Nanobody variants against ribonuclease P protein component 1

The target is ribonuclease P protein component 1 from an unclassified Candidatus Bathyarchaeota archaeon, possibly a single domain of it: MAVPQAHEILHHELIGLEVEVLEDSNPRNIGIKGTVIDESLNMLVIGQGKPRRVAKKDAVFKFALNGEVVKVEGQALQSRPEDRVKKTIKRRW

The starting nanobody, numbered sequentially rather than by an antibody scheme: QVQLQESGGGLVQAGDSLRLSCAASGRTSSILAMGWFRQAPGKEREFVAASGGGNDYADSVKGRFTISRNNAKNTVYLQMNSLKPEDTAVYYCVAWETLGGVHVVSLNNPAYWGQGTQVTVSS

Backbone model:
Amino acid sequence: MAVPQAHEILHHELIGLEVEVLEDSNPRNIGIKGTVIDESLNMLVIGQGKPRRVAKKDAVFKFALNGEVVKVEGQALQSRPEDRVKKTIKRRW
Amino acid sequence: QVQLQESGGGLVQAGDSLRLSCAASGRTSSILAMGWFRQAPGKEREFVAASGGGNDYADSVKGRFTISRNNAKNTVYLQMNSLKPEDTAVYYCVAWETLGGVHVVSLNNPAYWGQGTQVTVSS
Repeated sequence: MAVPQAHEILHHELIGLEVEVLEDSNPRNIGIKGTVIDESLNMLVIGQGKPRRVAKKDAVFKFALNGEVVKVEGQALQSRPEDRVKKTIKRRW
Repeated sequence: QVQLQESGGGLVQAGDSLRLSCAASGRTSSILAMGWFRQAPGKEREFVAASGGGNDYADSVKGRFTISRNNAKNTVYLQMNSLKPEDTAVYYCVAWETLGGVHVVSLNNPAYWGQGTQVTVSS
């Protein structure tokens, strides 16, 4: 699958992307780095050997996207992946 | 337009600390994150730190530098401890605007750059 451009990430499938957890309310999650191997409404599962489950709502993620590095507040990724991917962003301004 | 003004640079000895400040003026409501890049002589500009949606640091400064931000004053600070000669560089304050949504920032492409402040660390 093609890696999304930075502006597309909120509406793109996250499985397969390289990610690092920069912030989280659970400090044990800070520094988790690897590939997104699964996603649900509230969680990312990050693989680096054993899967690590990180709740989206309080986390800030760093994604590596073909020569770009993008910080994303995890609350913006809350939605089931099929719902988030199907949305078309329309700017009303 | 956003203008960024750095202050706090100077000449220090290895092991010393220095605190940089940067104030943003102009259309500051569009700023989502602020931070720092640096450029050593003969080298490419490199990311140092960003504050906005959490804090992020280059590996070379992690544990020694701390970024903080006062959003009400549109001011970012960089506390630089345990300085090394290799930290010698011009330090640029930078600011990011939204990229495709209010919660997304591309760290490679700051929208605004300050004029830079020289930091020199002698051994």

Every structure here, and every gain or loss in binding, is a computational estimate rather than a measurement.

The first variant, G52A/N109S, is predicted to bind more weakly than the starting design. The binder's Gly52, in CDR2, makes a backbone hydrogen bond to target Lys71, while Asn109 in CDR3 only grazes target Glu68. The variant has no reliable pose. A methyl group may crowd the close backbone approach at 52, though either replacement could be responsible.

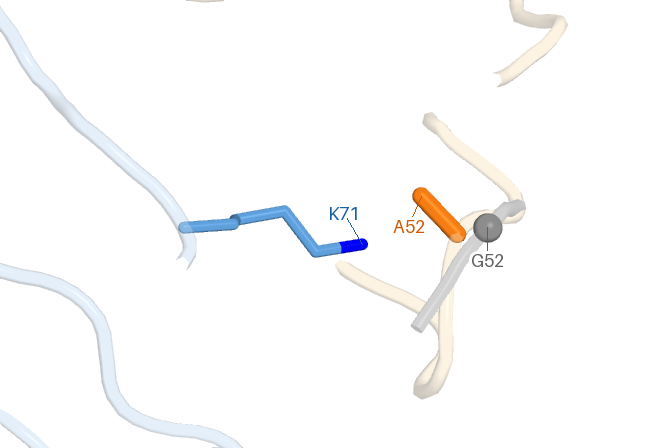
G52A near target Lys71, laid onto the earlier pose, with the old side chain gray, the new one orange and target residues blue. In every panel, a dashed line is a polar contact in that particular model; only those that persist from model to model count as bonds in the text.

V104Q/N108D also scores below the starting design, which remains the running best. In CDR3, Val104 rests against the target's Ile9, Leu10 and Val72, and Asn108 lies against Glu68 while hydrogen bonding to the Val69 backbone. The variant cannot be placed with confidence. Plausibly, a polar amide suits that hydrophobic patch poorly, and aspartate is repelled by Glu68.

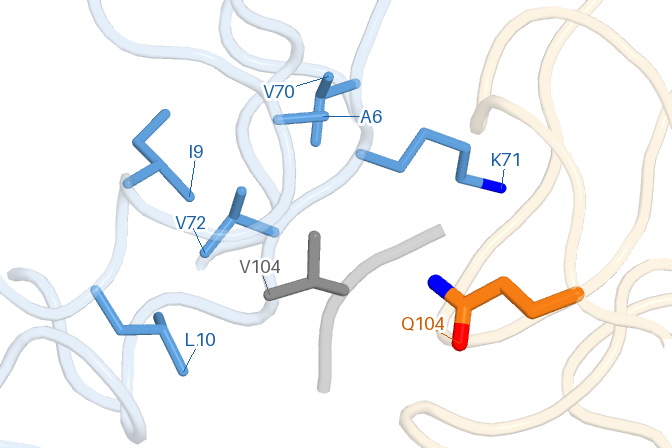
V104Q laid onto the earlier pose, among target Ala6, Ile9, Leu10 and Val72.

With L99Y/S106R, the nanobody is expected to be a weaker binder. Both positions are in CDR3, where Leu99 touches Ala6 of a target helix and Ser106 hydrogen bonds to target Glu68. No dependable pose emerges. Arginine could in principle pair with the glutamate, but may be too long for a site that serine already reaches.

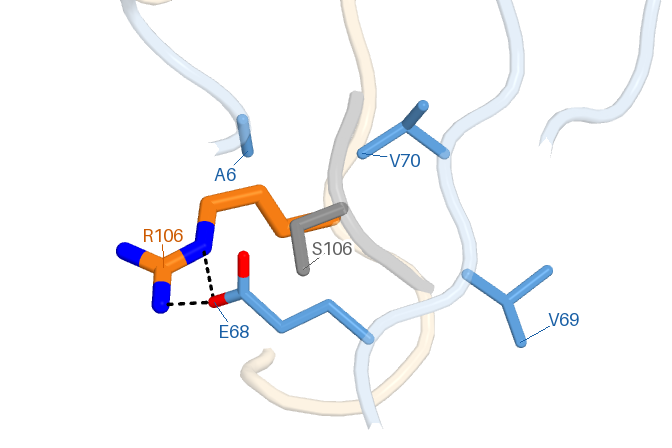
S106R beside target Ala6, Glu68, Val69 and Val70.

V105W/L107W scores below the running best. The binder's Val105 and Leu107 pair backbone to backbone with target Lys71 and Val69, as neighboring strands do in a sheet, and Leu107 also leans on Lys71. The variant's placement is uncertain, perhaps because two bulky indoles cannot fit side by side without disturbing that pairing.

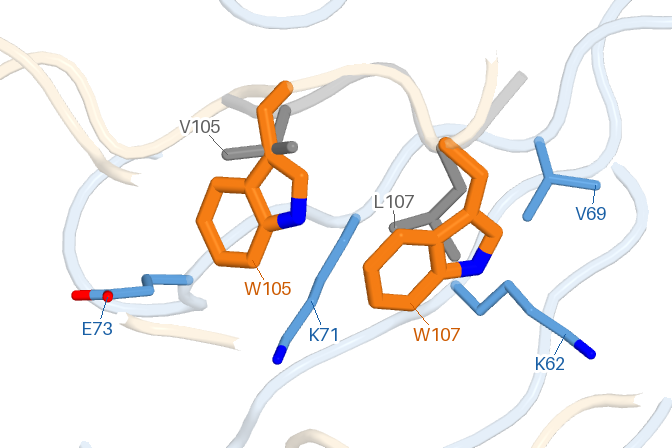
V105W/L107W with target Lys62, Val69, Lys71 and Glu73.

G53L/L99Y is predicted to bind much more tightly and becomes the running best. In CDR2, Gly53 hardly reached the target's Val60, Lys71 and Glu73; leucine lies against all of them and makes a backbone hydrogen bond to Lys71. Tyr99 rests on target His7, where leucine touched Ala6. Elsewhere, binder Gly54 gains a backbone hydrogen bond to Glu23, Val104 trades Ile9 and Leu10 for His7, and Asp56 leaves Leu22. Filling space at 53 is an attractive explanation, particularly as Tyr99 also appeared in a losing pair, but neither replacement is tested alone.

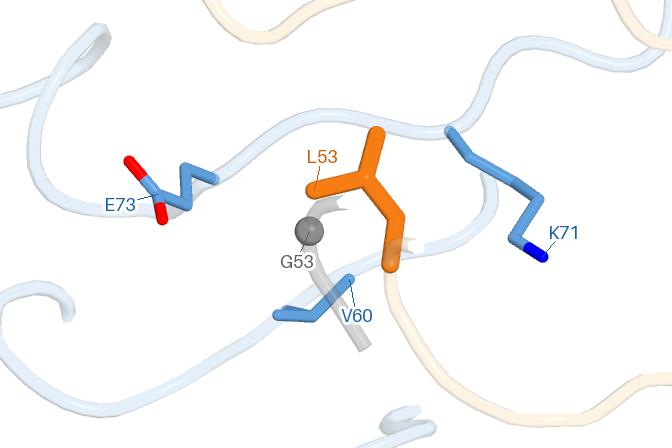
G53L with target Val60, Lys71 and Glu73.

L53R/S106L scores far below this new running best and gives no trustworthy pose. It removes both the leucine lying over target Val60 and the serine hydroxyl that bonds to Glu68. Arginine brings positive charge close to target Lys71, and leucine at 106 has no polar side-chain group, so either could be costly.

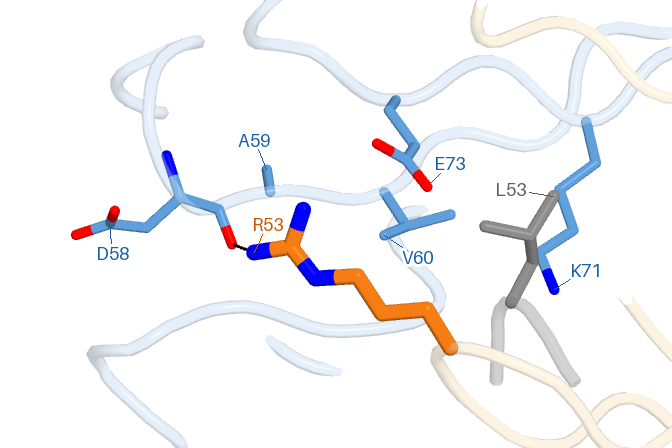
L53R near target Val60, Lys71 and Glu73.

Y99R/V102I is expected to be a weaker binder. In CDR3, Tyr99 sat against target His7 and Val102 against Leu10, whereas arginine and isoleucine only brush those partners. Binder Leu53 also loses Val60. The helix seems to prefer the flat ring, the smaller valine, or both.

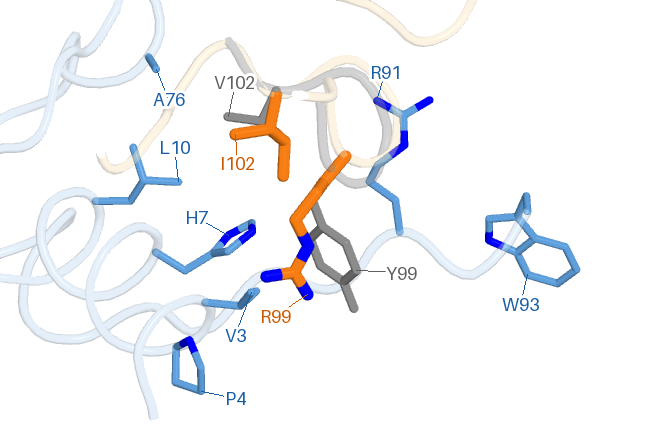
Y99R/V102I with nearby target residues, including His7 and Leu10.

For G52L/Y99R, the prediction is much weaker binding, with no settled pose. Arginine again displaces the ring that meets target His7, and leucine replaces a glycine whose backbone bonds to Lys71. The drop is larger than when Arg99 came with Ile102, which suggests that position 52 has little room for a side chain.

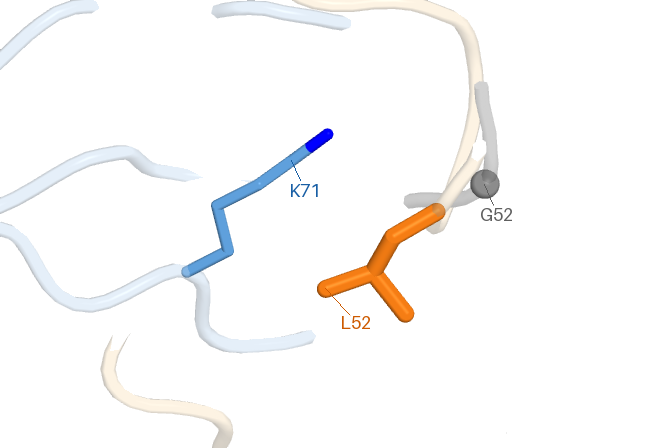
G52L next to target Lys71.

H103Q/L107F is likewise predicted to bind far more weakly. His103 in CDR3 pairs with the backbone of target Glu73, lies against that residue and makes a further hydrogen bond to it. Leu107 pairs with Val69 and touches both Val69 and Lys71. The variant has no credible pose. Glutamine may be a poorer partner for the carboxylate, or phenylalanine too broad for the space beside the strand.

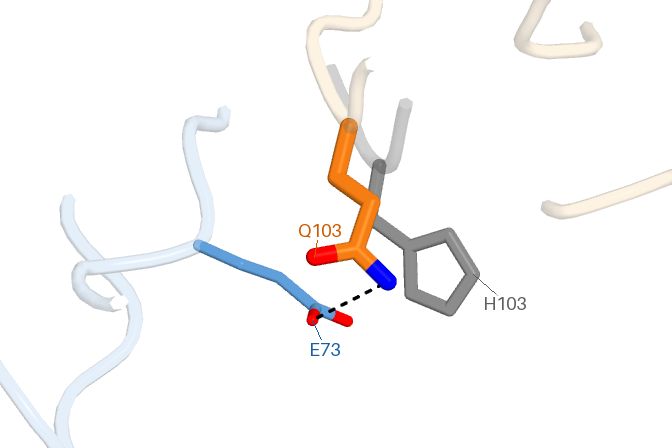
H103Q beside target Glu73.

L53I/N108Y scores below the running best. Ile53 keeps the hydrogen bond and packing with target Lys71 but loses Val60 and Glu73, probably because it branches closer to the backbone than leucine does. Tyr108 lies against Glu68 and Val69 but gives up asparagine's hydrogen bond to the Val69 backbone. Binder Val104 also slips off His7.

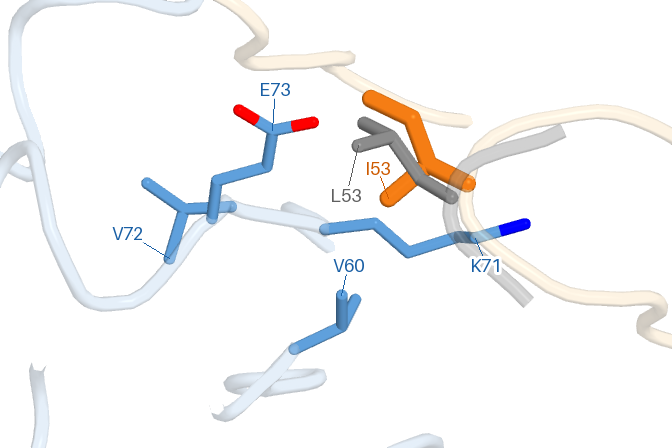
L53I with target Val60, Lys71, Val72 and Glu73.

D56A/V105P is expected to be a much weaker binder, and its position on the target is unresolved. Alanine removes the salt bridge from CDR2's Asp56 to target Lys62. Proline lacks an amide hydrogen and restricts the backbone, so it likely disrupts the strand pairing that Val105 made with Lys71.

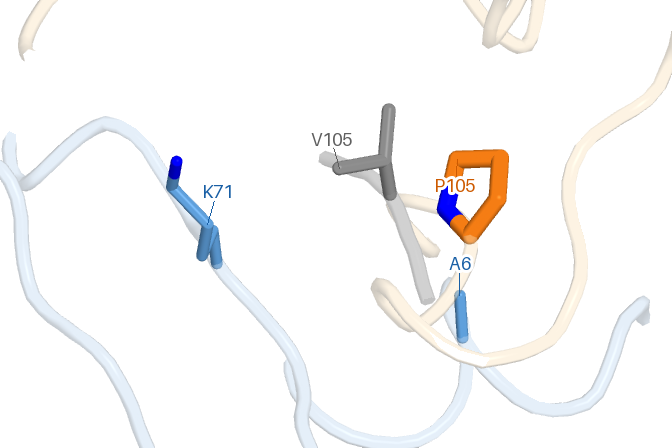
V105P laid onto the earlier pose, near target Ala6 and Lys71.

S29F/V105I is predicted to bind more tightly and takes over as the running best. Ile105 preserves the backbone pairing with target Lys71 and now also packs against it, as might be expected of a slightly longer side chain that still favors a strand. Binder Ser106 gains contact with Ala6, although Val104 loses His7 and Asn108 loses its bond to Val69. Position 29, in CDR1, has no lasting target contact as either residue, so the contacts cannot say what phenylalanine contributes.

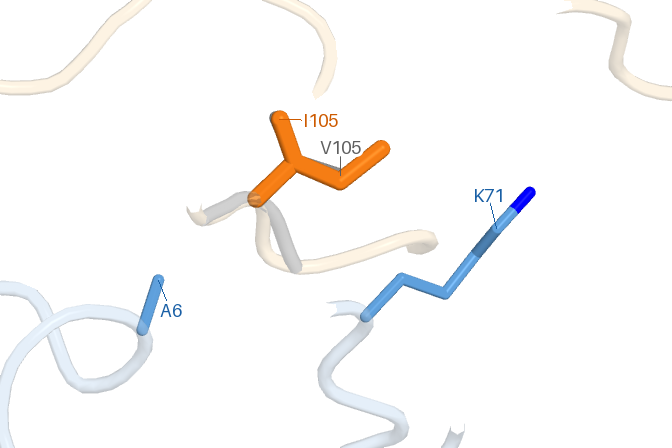
V105I with target Ala6 and Lys71.

L53E/N109G scores far below the running best and yields no reliable pose. Glutamate puts a negative charge where leucine covered target Val60, close to the acidic Glu73. Glycine removes the hydrogen bond that binder Asn109 makes to Glu68 in the running best, and may loosen CDR3 as well.

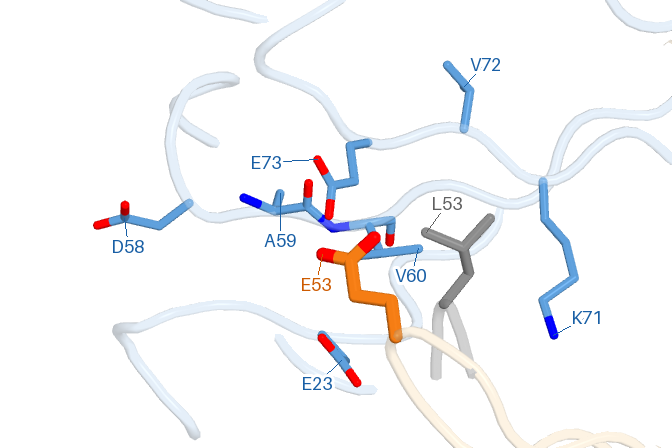
L53E laid onto the earlier pose, near target Glu23, Val60, Lys71 and Glu73.

With G52P/Y99F, binding is predicted to be much weaker. Pro52 loses glycine's backbone hydrogen bond and scarcely meets target Lys71, while Phe99 still rests on His7. Binder Ser106 leaves Ala6; Leu107 gains packing on Lys71 and Asn108 recovers its bond to Val69, without making up the deficit. Proline is the likelier culprit, though the missing tyrosine hydroxyl cannot be excluded.

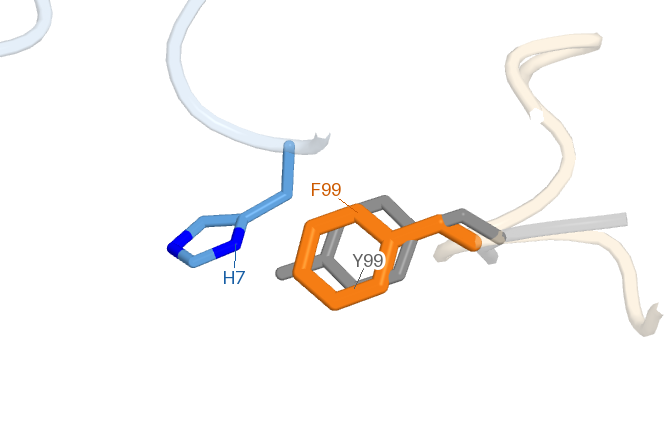
Y99F beside target His7.

G54L/I105D is expected to be a far weaker binder, and no convincing pose is found. Gly54 in CDR2 makes backbone hydrogen bonds to target Glu23 and Lys71, an arrangement that a large side chain might obstruct. Aspartate at 105 could attract Lys71, but it favors strands poorly and sacrifices isoleucine's hydrophobic contact.

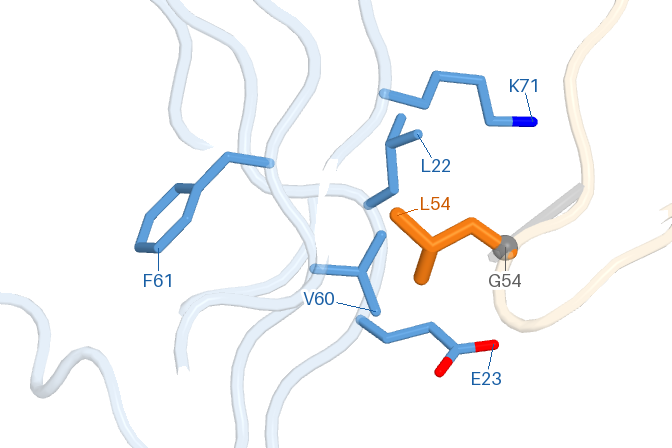
G54L laid onto the earlier pose, among target Leu22, Glu23, Val60 and Lys71.

H103F/S106Y scores well below the running best. Phe103 retains backbone pairing and packing with target Glu73 but loses histidine's additional hydrogen bond. Tyr106 gives up Glu68, instead bonding to the Ala6 backbone and lying against Ala6 and Val70. In the binder, Gly54 also loses its bond to Glu23, Asn109 its bond to Glu68, and Val104 its contact with Ala6. The aromatic rings apparently cannot compensate for the lost polar contacts with the glutamates.

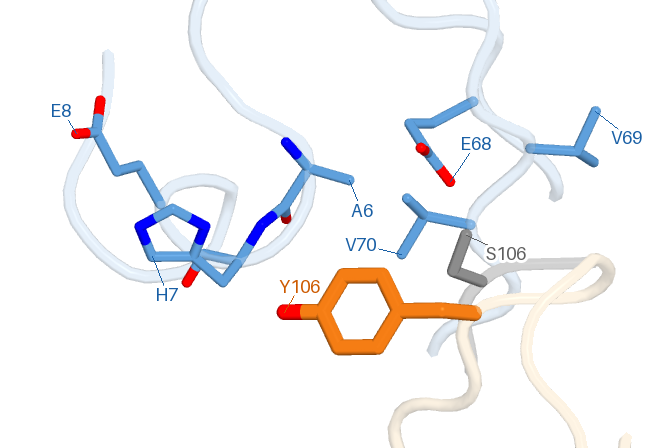
S106Y with target Ala6, Glu68, Val70 and their neighbors.

H103K/N109R is expected to be a stronger binder and becomes the running best. Lys103 keeps the backbone pairing and packing with target Glu73, and forms a salt bridge where histidine made a hydrogen bond. Arg109 similarly exchanges a hydrogen bond to Glu68 for a salt bridge and packing. Between them, binder Leu107 gains contact with Lys71, while Asn108 settles against Glu68 and bonds to the Val69 backbone. Matching the acidic ends of the target strand with positive charges probably explains the gain, though the share of each is unknown.

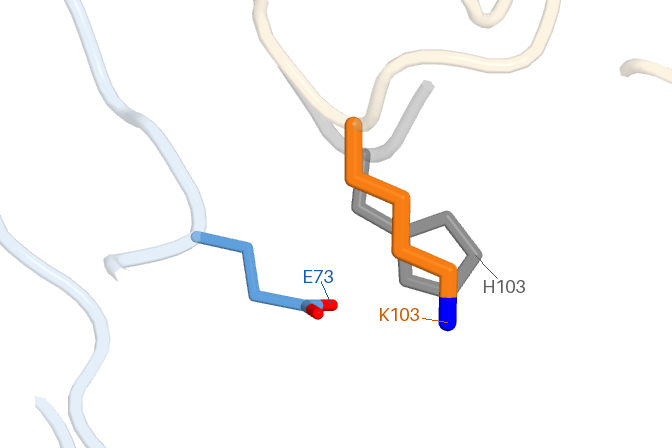
H103K beside target Glu73.

L53I/G54S is predicted to bind much more weakly and cannot be confidently positioned. Leu53 covered target Val60 and Lys71, and Gly54 bonded through its backbone to Glu23 and Lys71. Isoleucine already made less contact when paired with Tyr108, and the larger drop here hints that even serine is too much at 54.

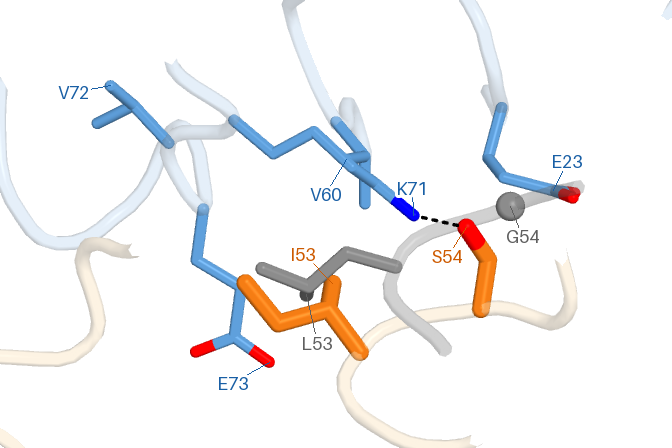
L53I/G54S with target Glu23, Val60, Lys71, Val72 and Glu73.

The best design overall carries S29F/G53L/L99Y/H103K/V105I/N109R. It is predicted to bind much more tightly than the starting nanobody, with moderate confidence in the modelled interface.

Its sequence is: QVQLQESGGGLVQAGDSLRLSCAASGRTFSILAMGWFRQAPGKEREFVAASGLGNDYADSVKGRFTISRNNAKNTVYLQMNSLKPEDTAVYYCVAWETYGGVKVISLNRPAYWGQGTQVTVSS

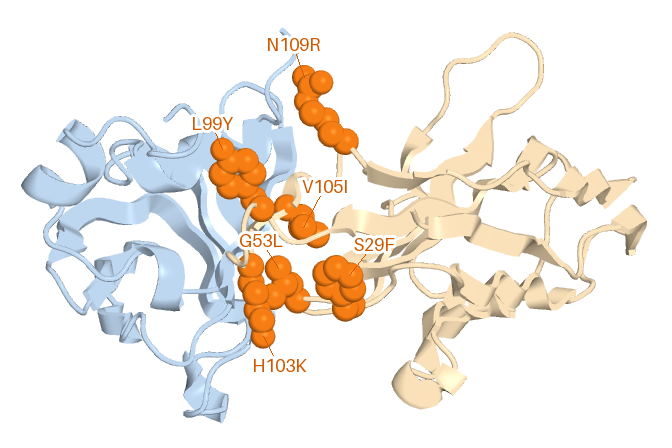
The final complex, with the target pale blue, the binder pale orange and the side chains that differ from the start as orange spheres.

The predictions favor a binder whose CDR3 pairs with the target strand from Glu68 to Glu73, through the backbones of binder positions 103, 105 and 107. Positive side chains suit the ends, with Lys103 facing Glu73 and Arg109 facing Glu68. Between them, the preferred residues are aliphatic at 104, 105 and 107 (valine, isoleucine and leucine), and small and polar at 106 and 108 (serine and asparagine). Tyr99 and Val102 meet the target helix at His7 and Leu10.

In CDR2, the models favor glycines at 52 and 54 for backbone hydrogen bonds to target Lys71 and Glu23, leucine at 53 to cover Val60 and Lys71, and Asp56 for salt bridges to Lys62 and Lys71. They argue against replacing either glycine, putting charge or isoleucine at 53, placing proline or aspartate at 105, enlarging Ser106, or crowding the paired strand with aromatic rings. Since all replacements came in pairs, these preferences at individual positions remain inferences.